The starting design was a nanobody (VHH) that lay across a largely helical face of a rhodanese domain-containing protein from Bacteroidota. Structures and binding effects alike were computational predictions, with no experimental measurements behind them. Residues are numbered sequentially along each chain, not by an antibody scheme.

Target sequence: MIQQFKQFLGFGSNVDYQELIENGAKVVDVRSREEYASGHAEGSLNIPVNEVPQKIQQIKNLKSPVILCCASGMRASSVMGILKDAGMEVYNAGSWMNV

Starting nanobody: QVQLVESGGGLVQAGGSLRLSCTASGRTSSILVMAWFRQAPGKEREFLATVFWSTGFTYYMDSVKGRFTISRDKGKNTVYLQMDSLKPEDTAVYYCTAATGDDPLYDYWGQGTQVTVSS

The predicted pose of the binder on its target:
């Protein structure tokens, strides 16, 4: 079900995010603080999308692969390349509910 | 709420240029970022470029870097995508998107505009 929904939207269809998390990846949720407070993946960090360019070093200091998520994947797509260009291993999970 | 309307698509020969526009209306003061995506027939939707609304900071995917330029005019609530050196593989429906900070809906998409690049 969730895999079919991801494939329909074109986000994260071939990635096992739970396996990545078990191997040390960190989830960064780029939704607003209000959205995050209303419900989020356990253990995820919240860095709203507009703050990501100022917090690249903070995210790099996690020293782990990063799984980005948001409501639908759109905001995560907007910042994914920025983090990759900084030398990070980055994935876009789409919805926070996929992680 | 924010409404997004794209324009400027059409048919162009390879090597040519098009400029897409996307005008936002409604509660535009809450816009944080705007971006362009595209979707070719039978393919997944592809992120292309983004602009951060307050700072003007931009980012581009490698596939379009150097050929496409995203820009914004805050006074007109409009984001642009200047597309140069177009190739047949750029043929797609192009979508404008916006993310907001305090709206009941946080992500918005336009209807899309068709770009067709002939060989």
């Amino acid at each position: 079900m969730i895999q079919q929904f991801k494939q329909f939207l074109g986000f994260g269809s071939n990635v096992d995010y739970q396996e990545l998390i078990e191997n040390g990846a960190k989830v960064v949720d780029v939704r607003s603080r209000e959205e995050y407070a209303s419900g989020h993946a356990e253990g995820s960090l919240n860095i709203p999308v507009n703050e990501v360019p100022q917090k690249i070093q903070q995210i790099k200091n996690l020293k782990s692969p990063v799984i980005l998520c948001c409501a639908s994947g759109m905001r995560a797509s907007s910042v994914m390349g920025i983090l990759k260009d900084a030398g990070m291993e980055v994935y876009n999970a789409g919805s926070w509910m996929n992680v | 709420q924010v409404q997004l309307v794209e324009s400027g698509g059409g048919l162009v020969q390879a090597g040519g240029s098009l400029r897409l526009s996307c005008t936002a209306s409604g509660r535009t003061s809450s816009i944080l970022v705007m971006a362009w995506f595209r979707q070719a027939p039978g393919k997944e939707r592809e992120f292309l470029a983004t602009v951060f609304w307050s700072t003007g900071f931009t980012y581009y995917m490698d596939s379009v870097k150097g050929r496409f330029t995203i820009s914004r005019d805050k006074g007109k609530n409009t984001v642009y995508l200047q597309m140069d050196s177009l190739k047949p593989e750029d043929t797609a429906v192009y979508y404008c998107t916006a993310a907001t900070g305090d709206d009941p809906l946080y992500d918005y998409w336009g209807q899309g505009t068709q770009v067709t690049v002939s060989s």

The nanobody's CDR2 placed Phe52, Phe57 and Tyr59 around the target's Ile82, with Tyr59 hydrogen-bonded to the target's Asp85 and Gly81 backbone. Framework residues Phe37 and Trp109 joined Thr97 and Asp107 of CDR3 around the target's Met74, and Asp107 formed a salt bridge with the target's Arg75. Each mutant was compared with its parent, the best design up to that point.

With p.Val33Ile + p.Tyr59Lys + p.Gly101Thr + p.Tyr106Met, computed binding went down sharply. No reliable pose emerged, so any explanation is an inference from the parent. Lysine could in principle pair with the target's Asp85, but it lacks the flat ring that Tyr59 had laid over the target's Gly81 and Ile82. The other mutations may also have contributed.

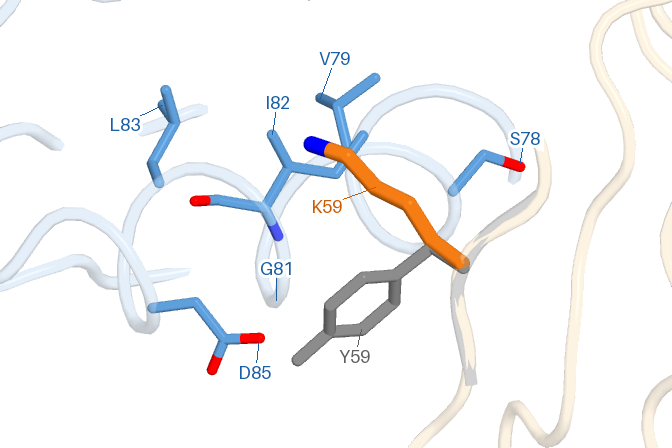
Mutation p.Tyr59Lys on the parent's pose near target Gly81, Ile82 and Asp85, with the old side chain gray, the new one orange and target residues blue. Dashes in these pictures mark polar contacts in a single prediction; the text counts only contacts that most of the models share.

The mutant p.Leu32Tyr + p.Phe52Ile + p.Phe57Trp + p.Tyr106Asp showed a steep drop in computed binding and could not be placed with confidence. Phe52 had spanned the target's Asn50, Pro53, Val79 and Ile82, a reach that isoleucine probably could not match. Aspartate at 106 also brought negative charge to a position that had touched the target's Glu35.

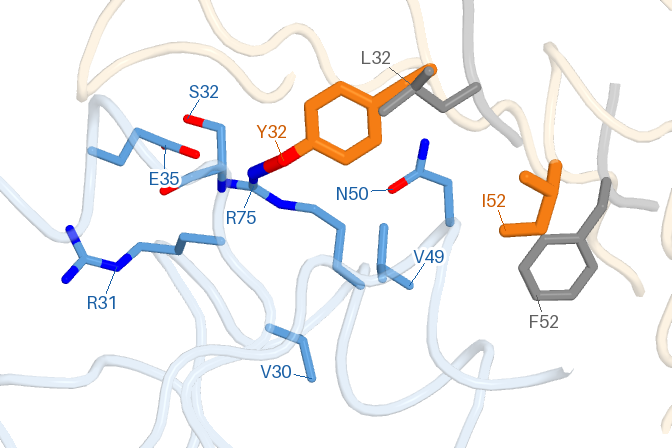
Mutations p.Phe52Ile and p.Leu32Tyr, with target residues including Val49, Asn50 and Arg75.

Computed binding went far down for p.Phe57Tyr + p.Tyr59Phe + p.Tyr106Lys + p.Tyr108Arg, leaving the pose uncertain. Phenylalanine at 59 kept the ring but lacked the hydroxyl for hydrogen bonding to the target's Gly81 and Asp85. The hydroxyl added at 57 did not rescue this combination, which also introduced positive charges into CDR3.

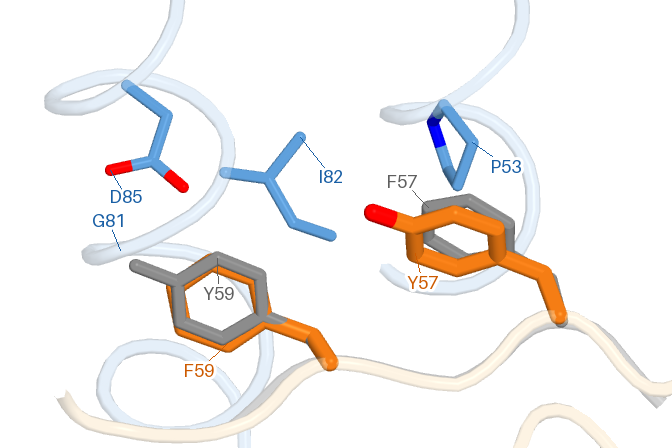
Mutations p.Phe57Tyr and p.Tyr59Phe on the parent's pose, beside target Pro53, Gly81, Ile82 and Asp85.

Combining p.Tyr59Leu + p.Thr97Ser + p.Ala99Thr + p.Asp107Tyr sent computed binding down heavily, with no dependable complex. Asp107 had hydrogen-bonded to the target's Ser72 and paired with its Arg75, and neutral tyrosine cannot form that salt bridge. With the hydroxyl at 59 also gone, both ends of the interface probably lost polar anchors.

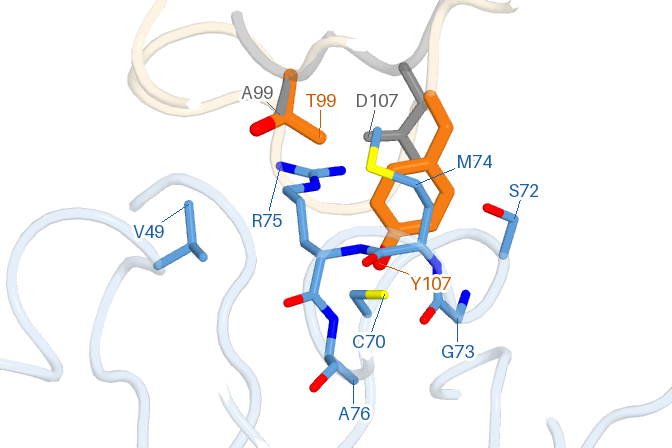
Mutations p.Asp107Tyr and p.Ala99Thr on the parent's pose, near target Ser72, Met74 and Arg75.

For p.Leu32Ile + p.Tyr59Ser + p.Thr97Ile + p.Ala99Phe, computed binding went down a long way and the pose was unresolved. Serine has a hydroxyl but is probably too short to reach Tyr59's partners. The larger side chains at 97 and 99 may have crowded the target's Met74 and Arg75, respectively.

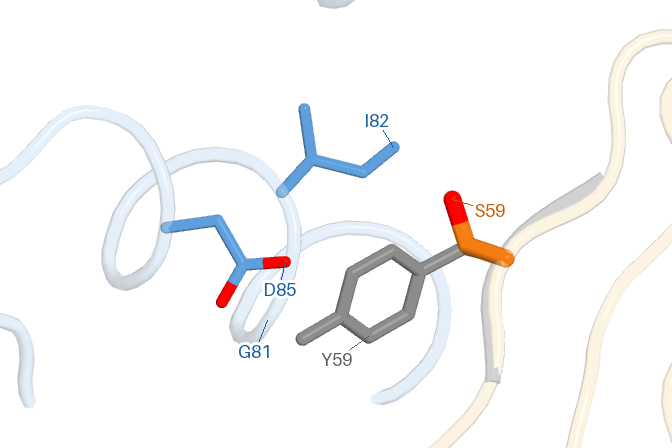
Mutation p.Tyr59Ser on the parent's pose, facing target Gly81, Ile82 and Asp85.

A large fall in computed binding followed p.Thr50Leu + p.Tyr59Leu + p.Thr97Arg + p.Ala98Thr. No trustworthy arrangement was found. Thr50 had rested against the target's Ser78 and Thr97 against its Met74, so bulkier replacements may have held the surfaces apart, compounding the loss of Tyr59.

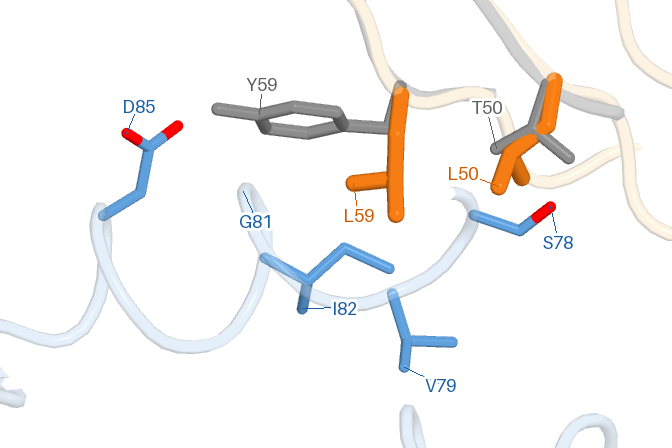
Mutations p.Tyr59Leu and p.Thr50Leu on the parent's pose, near target Ser78, Gly81, Ile82 and Asp85.

The single mutation p.Tyr108Trp made computed binding go down. Tyr108 had only grazed the target's Met74, and tryptophan found no lasting partner, although the nanobody's Phe52 gained contact with the target's Val49. The larger ring added nothing directly, and these small contact changes do not fully explain the decline.

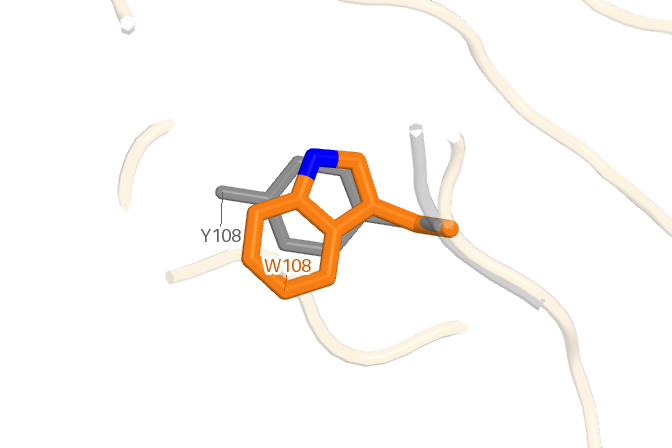
Mutation p.Tyr108Trp, with no target residue near enough to be drawn.

With p.Ser54Asp + p.Thr55Trp + p.Phe57Tyr + p.Tyr106Arg, computed binding went up, and this mutant became the parent. Thr55 had made no steady contact, whereas Trp55 covered the target's Pro53 and Ile82, nonpolar surfaces well suited to an indole ring. Tyr57 stayed against Ile82, left Pro53, and added hydrogen bonds to the target's Asp85 and Gly81 backbone, previously the partners of Tyr59. Neither Asp54 nor Arg106 engaged the target steadily.

The pose shifted too. The nanobody's Thr50 gained a hydrogen bond to the target's Ser78, Phe52 traded Asn50 for Ser78, and Ala99 reached Met74, while framework Phe37 and Phe47 lost contact with Ser77 and Ser78, respectively. The new CDR2 contacts plausibly drove the gain, but no mutation can be credited alone.

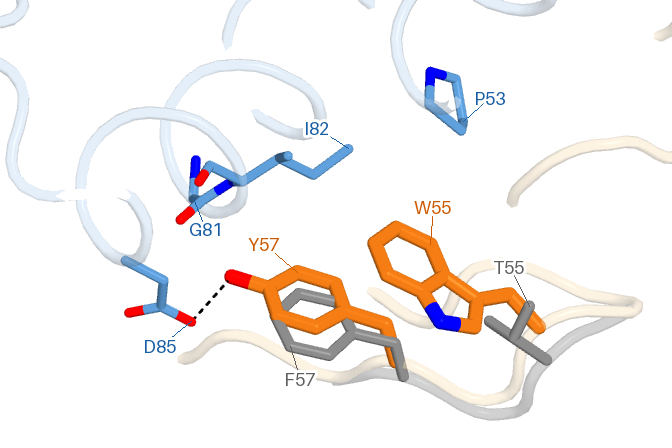
Mutations p.Phe57Tyr and p.Thr55Trp, with the old binder laid onto the new pose beside target Pro53, Gly81, Ile82 and Asp85.

Against this parent, p.Thr50Tyr + p.Tyr57Leu + p.Tyr59Ser + p.Ala98Tyr took computed binding far down. The mutant had no well-defined pose. It removed both tyrosines lying over the target's Gly81 and put a large ring where Thr50 had hydrogen-bonded to the target's Ser78, probably leaving a gap in one place and crowding in another.

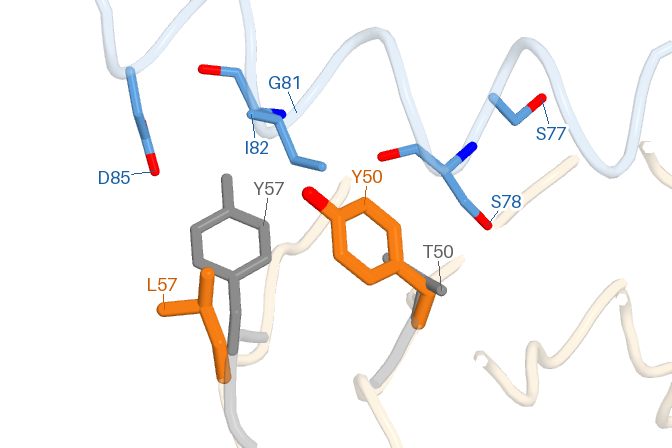
Mutations p.Tyr57Leu and p.Thr50Tyr on the parent's pose, near target Ser78, Gly81, Ile82 and Asp85.

Computed binding went down steeply with p.Leu32Arg + p.Tyr57Phe + p.Pro104Gly, and placement became unreliable. Restoring phenylalanine at 57 removed the hydroxyl serving the target's Gly81 and Asp85. The starting design had held its pose with Phe57, however, so a charge beside the target's Asn50 or a more flexible CDR3 may also have mattered.

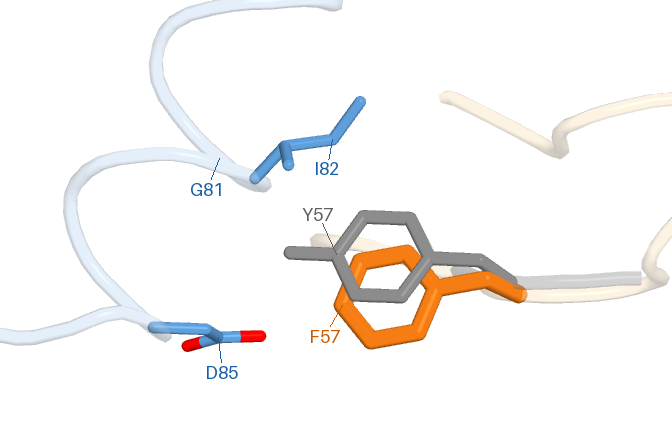
Mutation p.Tyr57Phe on the parent's pose, beside target Gly81, Ile82 and Asp85.

On its own, p.Tyr57Leu brought computed binding down. Leucine touched the target's Pro53 but gave up the tyrosine's hydrogen bonds and its packing against Gly81 and Ile82. Elsewhere, the nanobody's Leu32 and Phe47 gained contacts, while Ala99 and Asp107 lost packing with the target's Met74 and Arg75, respectively. This isolated change suggested that hydrophobicity alone could not replace a ring carrying a hydroxyl.

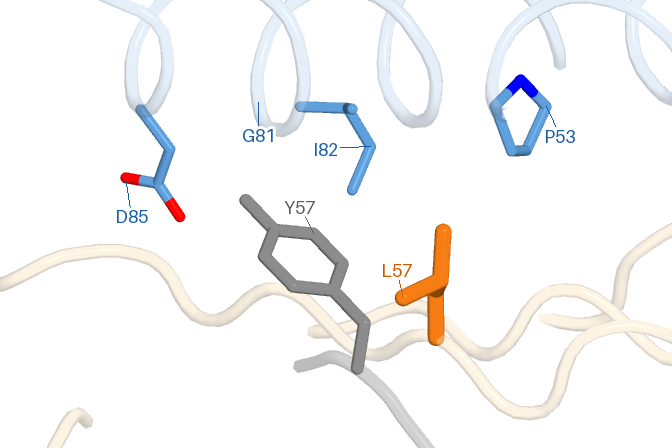
Mutation p.Tyr57Leu among target Pro53, Gly81, Ile82 and Asp85.

The combination p.Phe52Val + p.Tyr57Gln + p.Ala99Phe produced a severe drop in computed binding, without a credible pose. Valine and glutamine stripped aromatic cover from the target's Ile82, even though glutamine can hydrogen-bond. Phenylalanine at 99 may again have been too large beside the target's Met74 and Arg75.

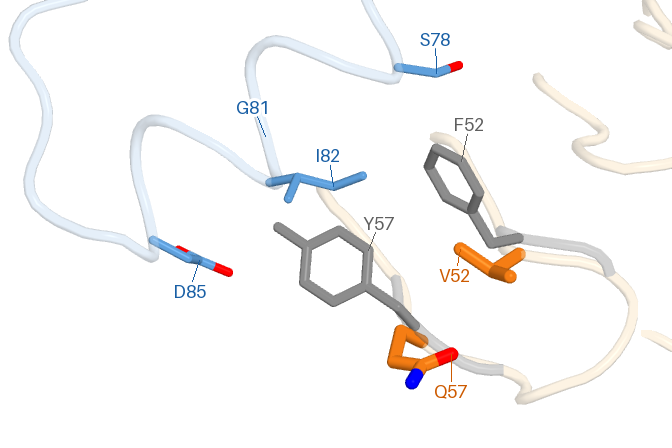
Mutations p.Tyr57Gln and p.Phe52Val on the parent's pose, near target Ser78, Gly81, Ile82 and Asp85.

For p.Tyr59Leu + p.Thr97Lys + p.Ala99Thr + p.Pro104Glu, computed binding went far down and no pose was convincing. Tyr59 by then touched only the target's Gly81, so the cause may have lain partly in CDR3. There, lysine put a charge against the target's nonpolar Met74, and glutamate replaced a proline that had brushed the target's acidic Glu35.

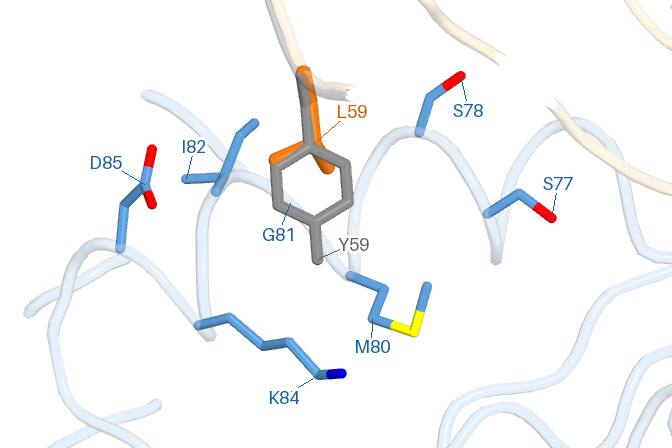
Mutation p.Tyr59Leu on the parent's pose, with target residues including Gly81, Ile82 and Asp85.

The mutation p.Thr58Ile made computed binding go up and was carried forward. Neither threonine nor isoleucine held a steady contact with the target, so the contacts do not explain the gain. An indirect effect on the flanking Tyr57 and Tyr59 is conceivable.

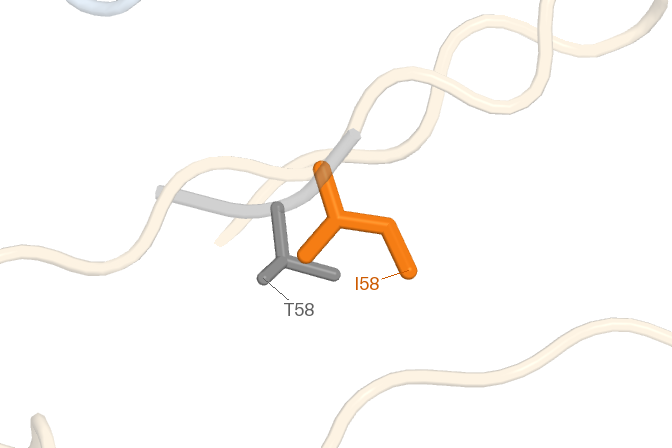
Mutation p.Thr58Ile, with no target residue within drawing range.

Introducing p.Thr50Arg + p.Phe52Leu + p.Tyr59Leu into the new parent drove computed binding sharply down. The complex could not be modelled confidently. Arginine was probably too long for Thr50's close fit with the target's Ser78, while the leucines replaced rings that had touched the target's Val49, Ser78, Gly81, Ile82 and Asp85.

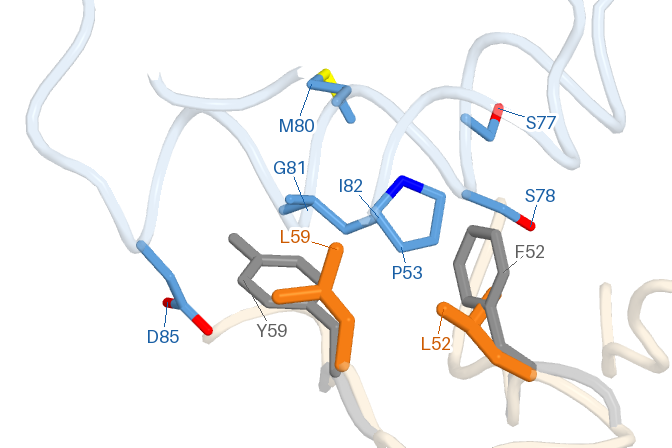
Mutations p.Phe52Leu and p.Tyr59Leu on the parent's pose, with target residues including Ser78, Gly81, Ile82 and Asp85.

With p.Ala98Ile alone, computed binding went down heavily and the pose became uncertain. Ala98 had made only marginal contact with the target's Met74, which hardly explains so large an effect. The branched side chain may have disturbed the base of CDR3 as that loop was then composed.

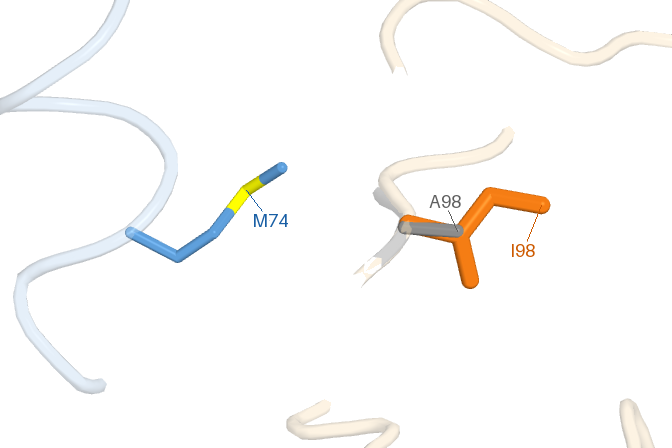
Mutation p.Ala98Ile on the parent's pose, near target Met74.

Computed binding also went far down for p.Leu32Ala + p.Trp55Ser + p.Tyr59Leu, which had no reliable placement. Every mutation shrank a contacting side chain. Serine in particular could not be expected to cover the target's Pro53 and Ile82 as Trp55 had, and alanine offered less surface to its Asn50.

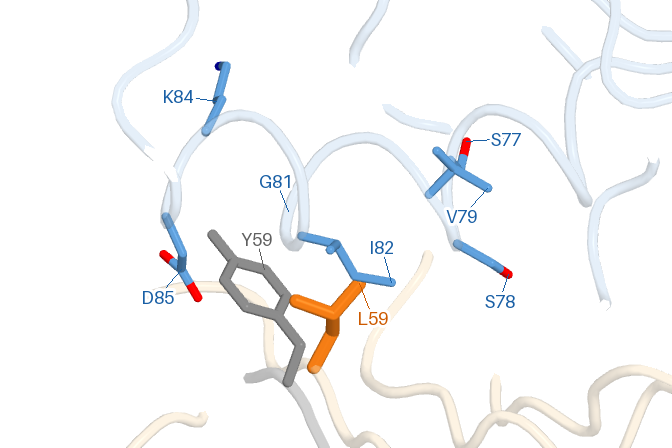
Mutation p.Tyr59Leu, with target residues including Ser78, Gly81, Ile82 and Asp85.

With p.Ala98Ile + p.Leu105Tyr + p.Arg106Asn, computed binding went up, and all three mutations were kept. Leu105 had lain against the target's Glu35, whereas Tyr105 lay against Glu34, an acidic edge that may suit a more polar side chain. Ile98 and Asn106, like their predecessors, only skimmed the target's Met74 and Glu35, respectively. The nanobody's Tyr57 gained a hydrogen bond to the target's Ile82 backbone, and Trp109 gained contact with Met74. Since Ile98 alone had been strongly unfavorable in the same parent, the changes at 105 and 106 evidently altered its effect, perhaps by rearranging CDR3.

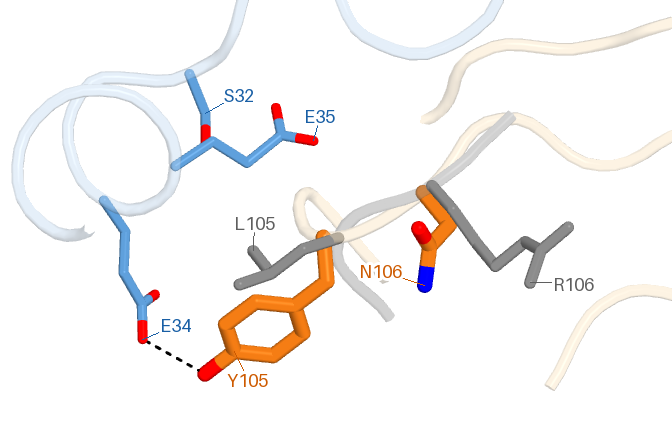
Mutations p.Leu105Tyr and p.Arg106Asn beside target Ser32, Glu34 and Glu35.

That mutant was the best design overall, with a confidently modelled interface and computed binding far above the start. Relative to the starting nanobody, it carried p.Ser54Asp + p.Thr55Trp + p.Phe57Tyr + p.Thr58Ile + p.Ala98Ile + p.Leu105Tyr + p.Tyr106Asn.

Final nanobody: QVQLVESGGGLVQAGGSLRLSCTASGRTSSILVMAWFRQAPGKEREFLATVFWDWGYIYYMDSVKGRFTISRDKGKNTVYLQMDSLKPEDTAVYYCTIATGDDPYNDYWGQGTQVTVSS

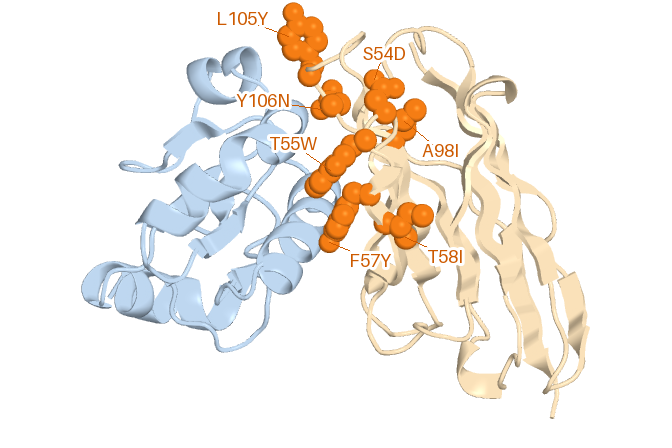
The whole final complex, with the target pale blue, the binder pale orange and side chains differing from the start shown as orange spheres.

The predictions favored aromatic cover for the target's Val49, Pro53, Gly81 and Ile82, supplied by the nanobody's Phe52, Trp55, Tyr57 and Tyr59. Tyr57 had the most direct support, combining packing with hydrogen bonds to the target's Asp85 and exposed backbone carbonyl region at Gly81 and Ile82. Small Thr50 suited the target's Ser78. Around the target's Met74, the favored arrangement was compact Thr97 and Ala99 beside framework Phe37 and Trp109, with acidic Asp107 engaging the target's Ser72 and Arg75. Ile58 helped without steady contact, and Ile98 was favored only in the company of Tyr105 and Asn106.

The predictions argued against leucine at nanobody position 57 and tryptophan at 108. They also disfavored replacing Phe52 or Tyr59, shrinking Trp55, removing the charge of Asp107, and adding bulk or charge at 50, 97 or 99, although those cautions rest on mutants that changed several positions at once.